Biochemist: The target is a RelE family toxin from a type II toxin-antitoxin system of Sorangiineae bacterium MSr11954, and the binder is a nanobody.

Target sequence: MLYSIEYTTHALKFLQALPRETGEVLFDAIERLVDNPKRKGSVRRGNTPSTFYVRVEARDQRYRVSYEIREQRLVIIVLKVNEARVRRRQ

Starting nanobody: QVQLQESGGGLVQAGGSLRLSCAASGSGILFYGMGWYRQAPGKQRELVAHSILWKDDEYADSVKGRFTISRDNAKNTVYLQMNSLKPEDTAVYYCNAVVVTTRGRTYDYWGQGTQVTVSS

In silico complex, binder last:
Amino acid sequence: MLYSIEYTTHALKFLQALPRETGEVLFDAIERLVDNPKRKGSVRRGNTPSTFYVRVEARDQRYRVSYEIREQRLVIIVLKVNEARVRRRQ
Amino acid sequence: QVQLQESGGGLVQAGGSLRLSCAASGSGILFYGMGWYRQAPGKQRELVAHSILWKDDEYADSVKGRFTISRDNAKNTVYLQMNSLKPEDTAVYYCNAVVVTTRGRTYDYWGQGTQVTVSS
């Protein structure tokens, strides 16, 4: 609601390189974070309480959006976006 | 910090074709939109065509079916193919880039303009 979104240079470069359908899905997922940064599907990361990720599927590929919530500033910082490989079944 | 370099303008006969190019440079930003506006003498600047990342291209009604915008994201370059040109297409064509910074802010950048003149 009141949150704004910032990006690392790394995240911006990744987003710009995405194919159209994938980019649309990921950008929409990121925009939804302003409504509820700790919503269903968000996973706290590491030993810091402010770092999270969400998984986003697009075109049979999985992506991870890693972000930080700065509660005092009401800012979400998108730290990186990366493709997460589907584990092979053996 | 963003630089836009336009090319491809000139004089052409009615019914002819021209292709405009605009190459953008800059770092630490996302080129969210790239496109063209035009301004004829005594008129306000108007949208011609704009390409927004991950969305359908937008065209002015007066150019639909005649002009085609395309974009090479690897080169941050946008192209305008102008076919079936009419004298009323005569104008200075300006490249526009809409960028998103690391602070999530949107800025517009404009090229210097390139003259397109369509003779009857």
């Amino acid at each position: 609601m009141l949150y704004s979104i910032e990006y690392t240079t790394h995240a911006l470069k990744f987003l710009q390189a995405l194919p159209r359908e994938t980019g649309e899905v990921l950008f929409d997922a990121i925009e939804r974070l302003v409504d509820n940064p700790k919503r269903k599907g968000s996973v706290r990361r590491g030993n810091t309480p402010s770092t999270f990720y969400v998984r986003v599927e697009a075109r049979d590929q999985r992506y991870r959006v890693s972000y930080e919530i700065r509660e005092q500033r009401l800012v979400i910082i998108v730290l990186k976006v990366n493709e997460a490989r589907v584990r092979r079944r053996q | 910090q963003v630089q836009l370099q336009e090319s491809g303008g000139g004089l052409v006969q009615a019914g002819g074709s021209l292709r405009l190019s605009c190459a953008a440079s800059g770092s630490g930003i996302l080129f969210y939109g790239m496109g063209w506006y035009r301004q004829a003498p005594g008129k306000q600047r108007e949208l011609v065509a704009h390409s927004i990342l991950w969305k359908d291209d937008e065209y002015a009604d007066s150019v639909k079916g005649r002009f085609t915008i395309s974009r090479d994201n690897a080169k941050n370059t946008v192209y305008l193919q102008m076919n079936s040109l009419k004298p009323e297409d005569t104008a200075v064509y300006y490249c526009n880039a809409v960028v998103v910074t690391t602070r999530g802010r949107t800025y517009d950048y404009w090229g210097q303009g390139t003259q397109v003149t369509v003779s009857s």

Where is the site?

Structural biologist: It spans the target's strand from Ile5 to Tyr7 and a mostly helical stretch from Thr9 to Phe27, with Arg73 nearby. Numbering is sequential along each chain. All structures and effects on binding here are computed, not measured.

Biochemist: What does Phe31Asn do in the nanobody's CDR1?

Structural biologist: Predicted binding is reduced. Phe31 makes a backbone hydrogen bond to target Gln16. Asparagine could too, but the variant cannot be placed reliably, so the cause is unclear.

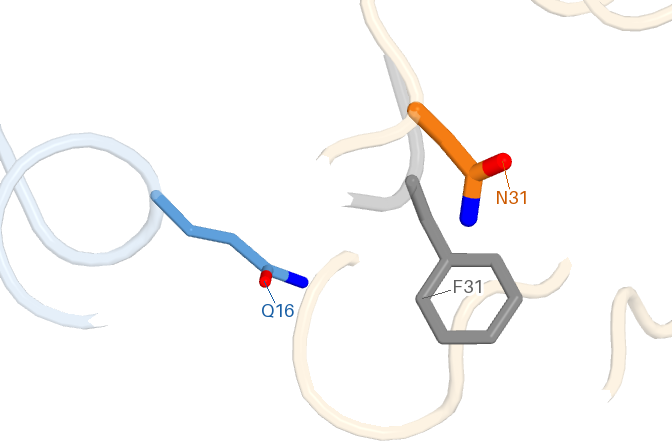
Phe31Asn beside target Gln16, with the old side chain gray, the new one orange and target residues blue. In every panel, a dashed line is a polar contact in that particular model; the description keeps to bonds found in a majority of the models.

Biochemist: And Leu30Ala in CDR1 with Leu53Ser in CDR2?

Structural biologist: The pair ranks far worse. The leucines rest against target Leu12 and Gln16, respectively. Shorter side chains may lose that packing, but the pose is uncertain and neither edit can be singled out.

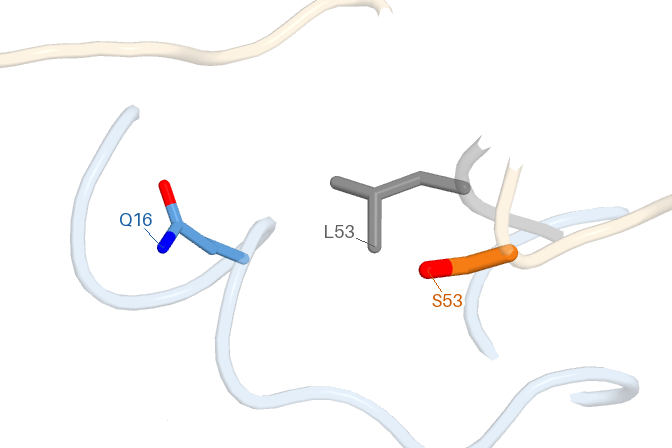
Leu53Ser near target Gln16, with the variant overlaid on the earlier pose.

Biochemist: What about Ile29Trp in CDR1?

Structural biologist: Predicted affinity decreases. Ile29 only grazes target Leu12 and Gln16. A bulky ring may not fit this loop, though there is no dependable pose to show it.

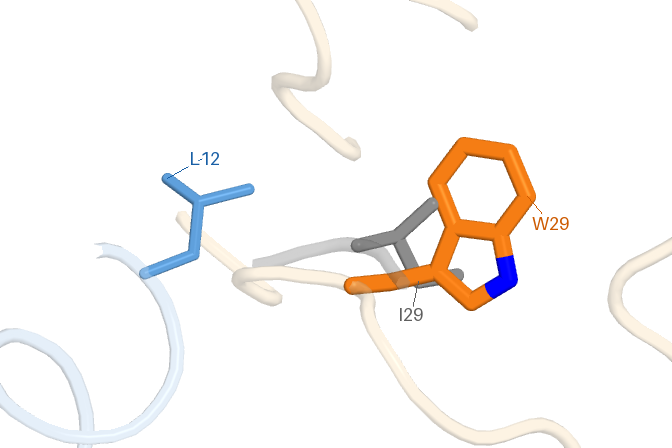
Ile29Trp near target Leu12, superimposed on the earlier pose.

Biochemist: How does Val100Ile in CDR3 fare?

Structural biologist: Computed binding goes up, and this becomes the working design. Valine just brushes target Tyr7 and Leu12, whereas isoleucine packs against Phe27. Its extra carbon probably lets it reach that hydrophobic ring.

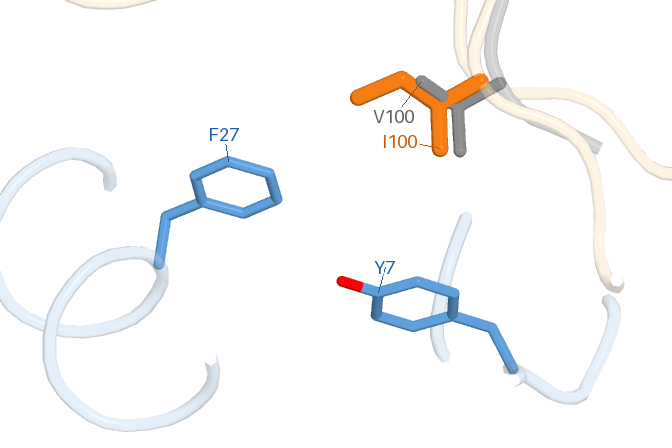
Val100Ile with target Tyr7 and Phe27.

Biochemist: Next, Gly28Lys in CDR1 with Arg103His in CDR3?

Structural biologist: Predicted binding is weaker. Lysine, like glycine, hardly meets target Thr9 and Leu12. Histidine trades arginine's packing and salt bridge with target Glu6 for a hydrogen bond. That may outweigh removing a positive charge near target Arg73, but either edit could be responsible.

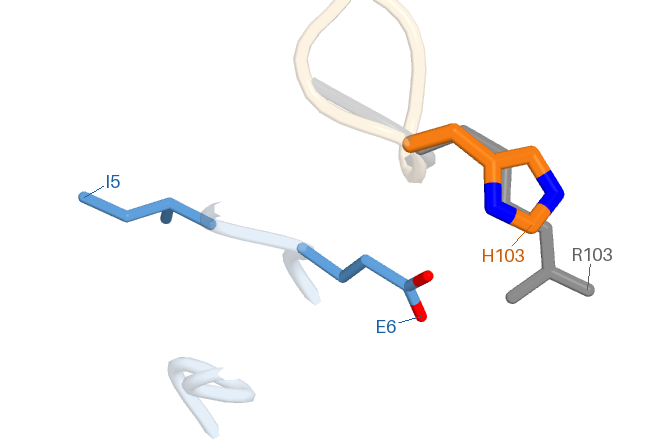
Arg103His with target Ile5 and Glu6.

Biochemist: And Gly104Ser, also in CDR3?

Structural biologist: It ranks worse. Glycine skims the target's strand, and serine adds a hydrogen bond to the backbone of Ile5. That gain doesn't explain the result; perhaps the loop needs glycine's flexibility.

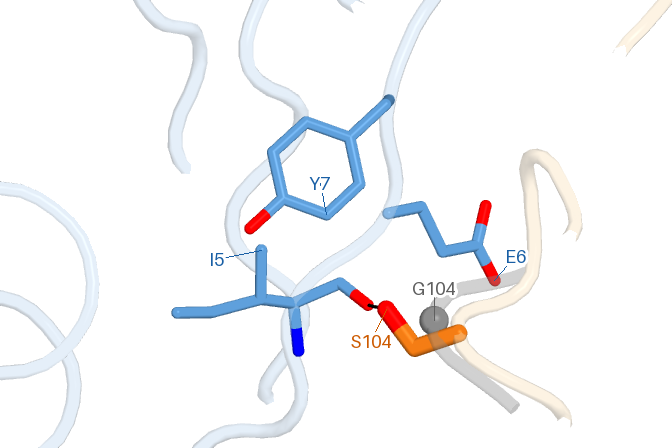
Gly104Ser beside target Ile5, Glu6 and Tyr7.

Biochemist: What happens with Trp54Phe in CDR2?

Structural biologist: Computed binding goes down. Tryptophan lies across target Leu15, Arg20, Gly23, Glu24 and Phe27. Phenylalanine gains Leu18, Pro19 and a backbone hydrogen bond to Arg20, but loses Leu15 and Glu24. The binder's Ile100 also leaves Phe27. The larger ring seems to fill this surface better.

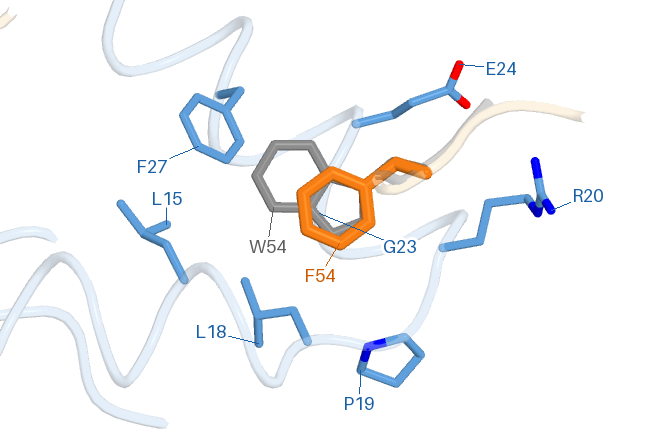
Trp54Phe among target Leu15, Leu18, Pro19, Arg20, Gly23, Glu24 and Phe27.

Biochemist: Back in CDR1, Ile29Asp?

Structural biologist: Predicted affinity decreases. Aspartate presses on target Leu12 more than isoleucine does, but a carboxylate is a poor partner for a hydrocarbon. The binder's Ile100 again loses its packing on Phe27.

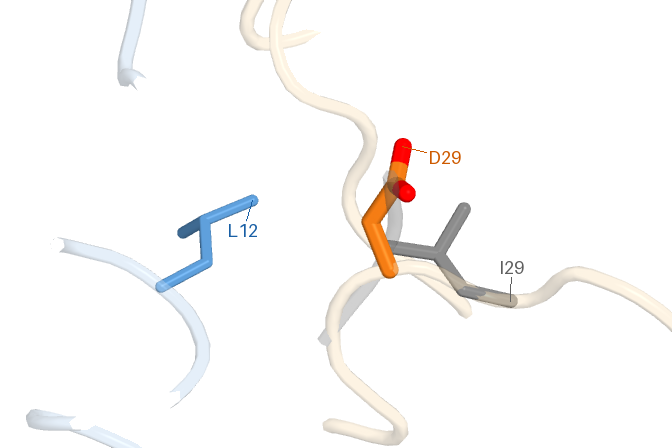
Ile29Asp next to target Leu12.

Biochemist: And Leu30Trp?

Structural biologist: Predicted binding is much weaker. In the working design, Leu30 fits against target Leu12 and Gln16. A rigid double ring may crowd that helix, although the variant's placement is unreliable.

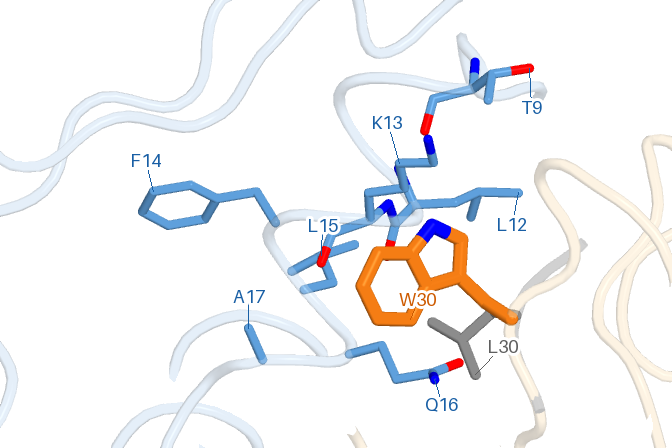
Leu30Trp overlaid on the earlier pose, near target Thr9 and Leu12 through Ala17.

Biochemist: What about Phe31Ile?

Structural biologist: It ranks worse. The backbone hydrogen bond to target Gln16 survives, so the contacts offer no explanation. Since asparagine also falls short, the aromatic ring may help shape CDR1.

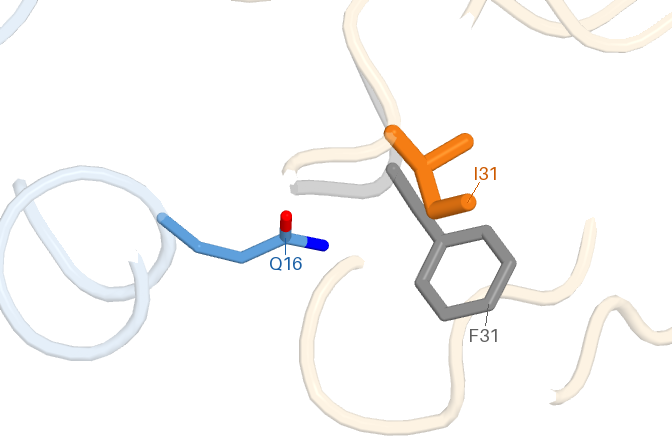
Phe31Ile with target Gln16.

Biochemist: How do Lys55Glu and Asp56Glu do together in CDR2?

Structural biologist: Predicted binding is reduced. Position 55 goes from a glancing contact with target Arg20 to a backbone hydrogen bond, while 56 loses its salt bridge to that arginine. Charge pairing probably needs the right reach as well as the right sign, though the edits aren't separated.

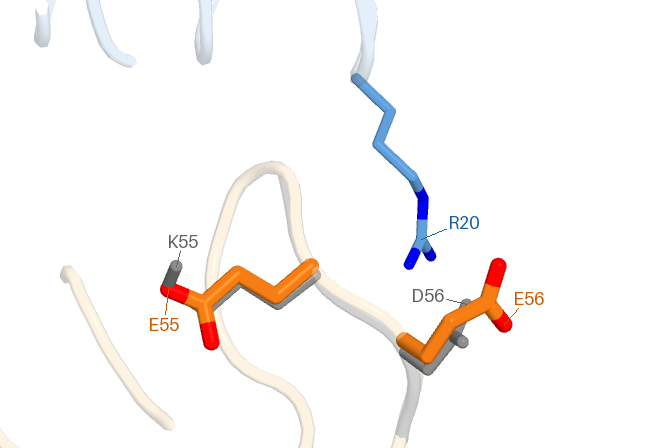
Lys55Glu and Asp56Glu around target Arg20.

Biochemist: And Glu58Lys in CDR2 with Tyr107Leu in CDR3?

Structural biologist: Predicted affinity increases, and both join the working design. Neither position touches the target consistently, before or after, so contacts don't account for the gain, and neither edit can take the credit alone.

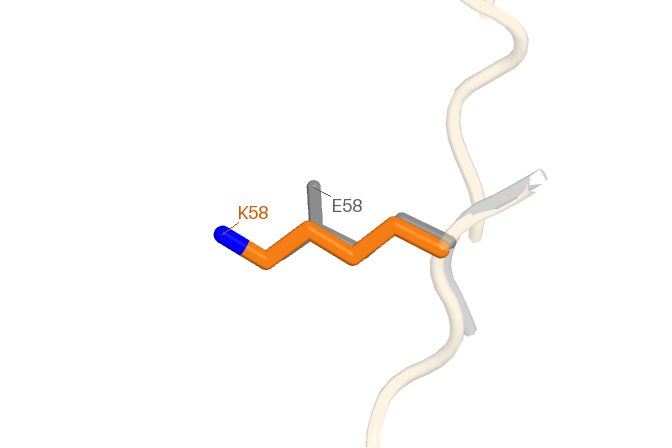
Glu58Lys, with no target residue close enough to draw.

Biochemist: What does Thr102Glu do in CDR3?

Structural biologist: Computed binding goes down sharply. Threonine packs on target Tyr7 and pairs with it backbone to backbone. Glutamate keeps both contacts and adds packing and hydrogen bonds at Thr9. The loss is not evident from these; partly burying a charge may cost more than they return.

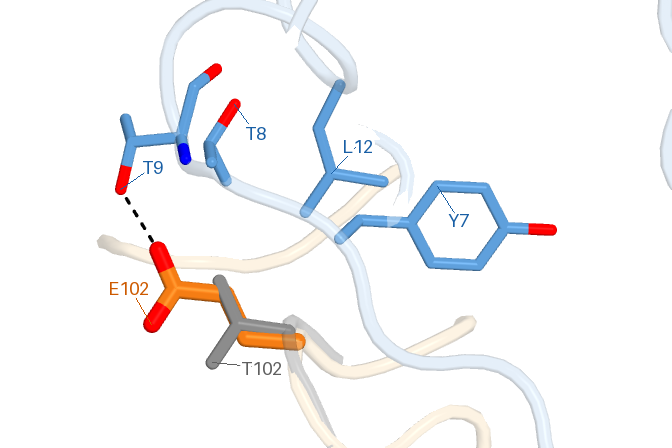
Thr102Glu with target Tyr7, Thr8, Thr9 and Leu12.

Biochemist: And Leu30Met?

Structural biologist: Predicted binding is improved, so the working design takes Met30. It keeps leucine's contacts with target Leu12 and Gln16 and extends to Leu15 and Phe27. A long, flexible, unbranched side chain can plausibly thread further into this hydrophobic patch.

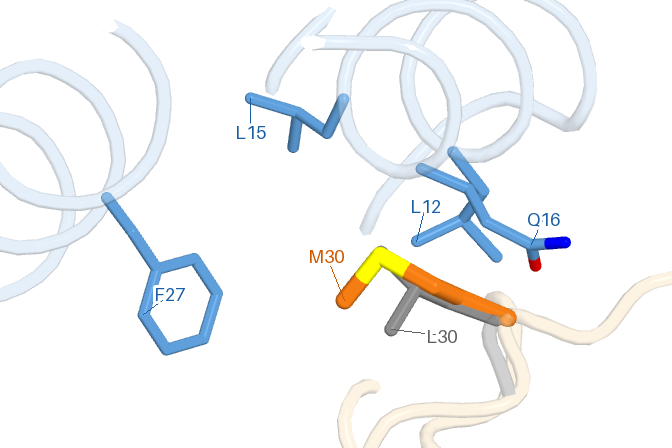
Leu30Met with target Leu12, Leu15, Gln16 and Phe27.

Biochemist: What about Met30Tyr?

Structural biologist: That ranks far worse. Methionine's fit against the patch gives way to an uncertain pose. Together with tryptophan, this suggests the spot accommodates flexible chains better than rigid rings.

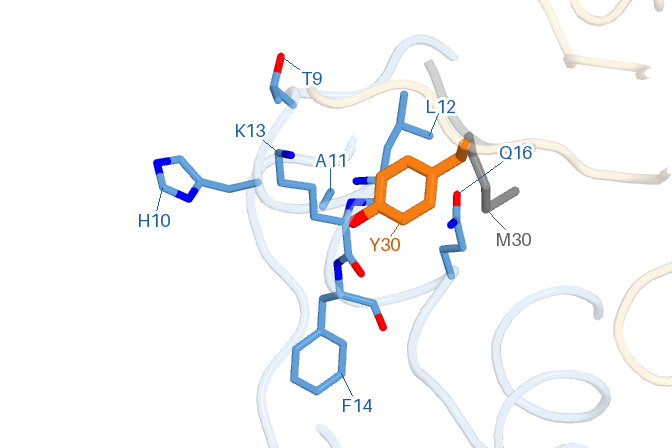
Met30Tyr superimposed on the earlier pose, near target Thr9 through Phe14 and Gln16.

Biochemist: How does Gly28Thr fare?

Structural biologist: Predicted affinity decreases greatly. Glycine lightly touches target Thr9 and Leu12; threonine makes no stable contact, and the nanobody sits differently. The variant containing Lys28 also ranks worse, so CDR1 may need glycine's backbone freedom here.

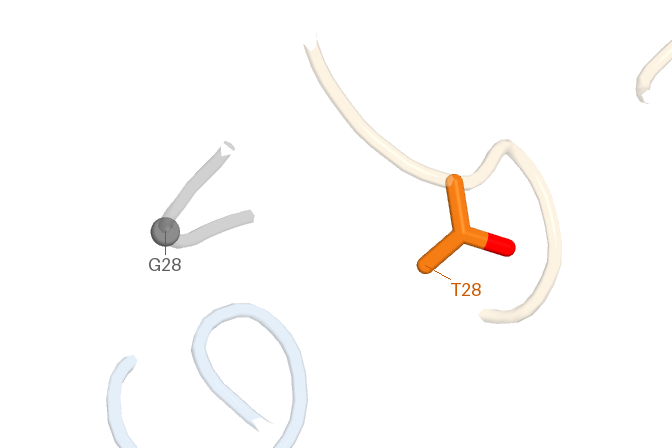
Gly28Thr, with the earlier binder overlaid on the variant's pose and no target residue close enough to draw.

Biochemist: And Ile29Leu?

Structural biologist: Predicted binding is essentially unchanged, and Ile29 stays. Leucine still grazes target Leu12, though no longer Gln16. This position apparently tolerates a similar aliphatic side chain better than a large ring or a charge.

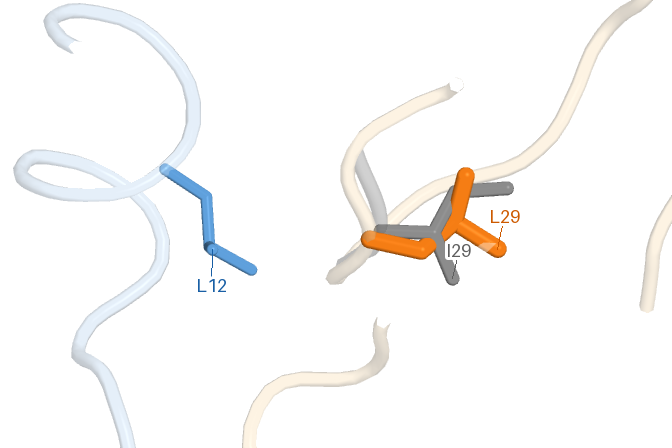
Ile29Leu beside target Leu12.

Biochemist: Which design comes out best overall?

Structural biologist: The one carrying Leu30Met, Glu58Lys, Val100Ile and Tyr107Leu. It ranks far better than the start, with moderate confidence in its predicted interface.

Final nanobody: QVQLQESGGGLVQAGGSLRLSCAASGSGIMFYGMGWYRQAPGKQRELVAHSILWKDDKYADSVKGRFTISRDNAKNTVYLQMNSLKPEDTAVYYCNAVVITTRGRTLDYWGQGTQVTVSS

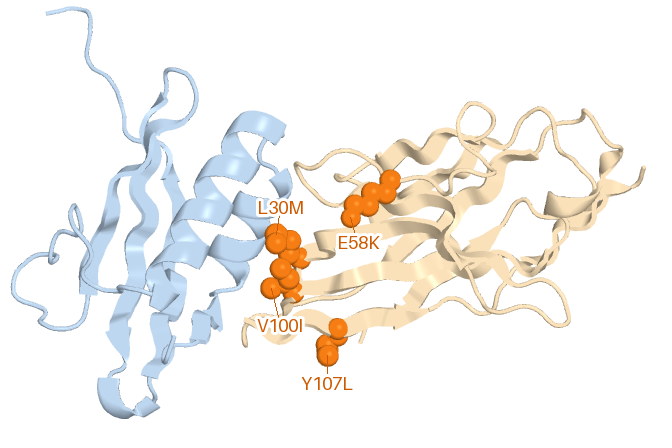
The final complex, with the target pale blue, the binder pale orange and side chains that differ from the start as orange spheres.

Biochemist: So what does this target want from a binder?

Structural biologist: The predictions favor well-fitted hydrophobic side chains around target Leu12, Leu15 and Phe27: flexible Met30, aliphatic Ile100 and broad Trp54. Binder Tyr32 also meets Phe27, while Leu53, Asn76 and the backbones of Phe31 and Asn73 engage target Gln16. Small, uncharged Thr102 suits the pairing with target Tyr7. Salt bridges from binder Asp56 to target Arg20 and binder Arg103 to target Glu6 look worth keeping, though each is changed only alongside another edit.

Within the binder's loops, the predictions favor glycine at 28 and 104, isoleucine or leucine at 29, and phenylalanine at 31. They disfavor aromatic rings at 30, tryptophan or aspartate at 29, a smaller ring at 54 and glutamate at 102. Extra hydrogen bonds alone do not ensure stronger predicted binding.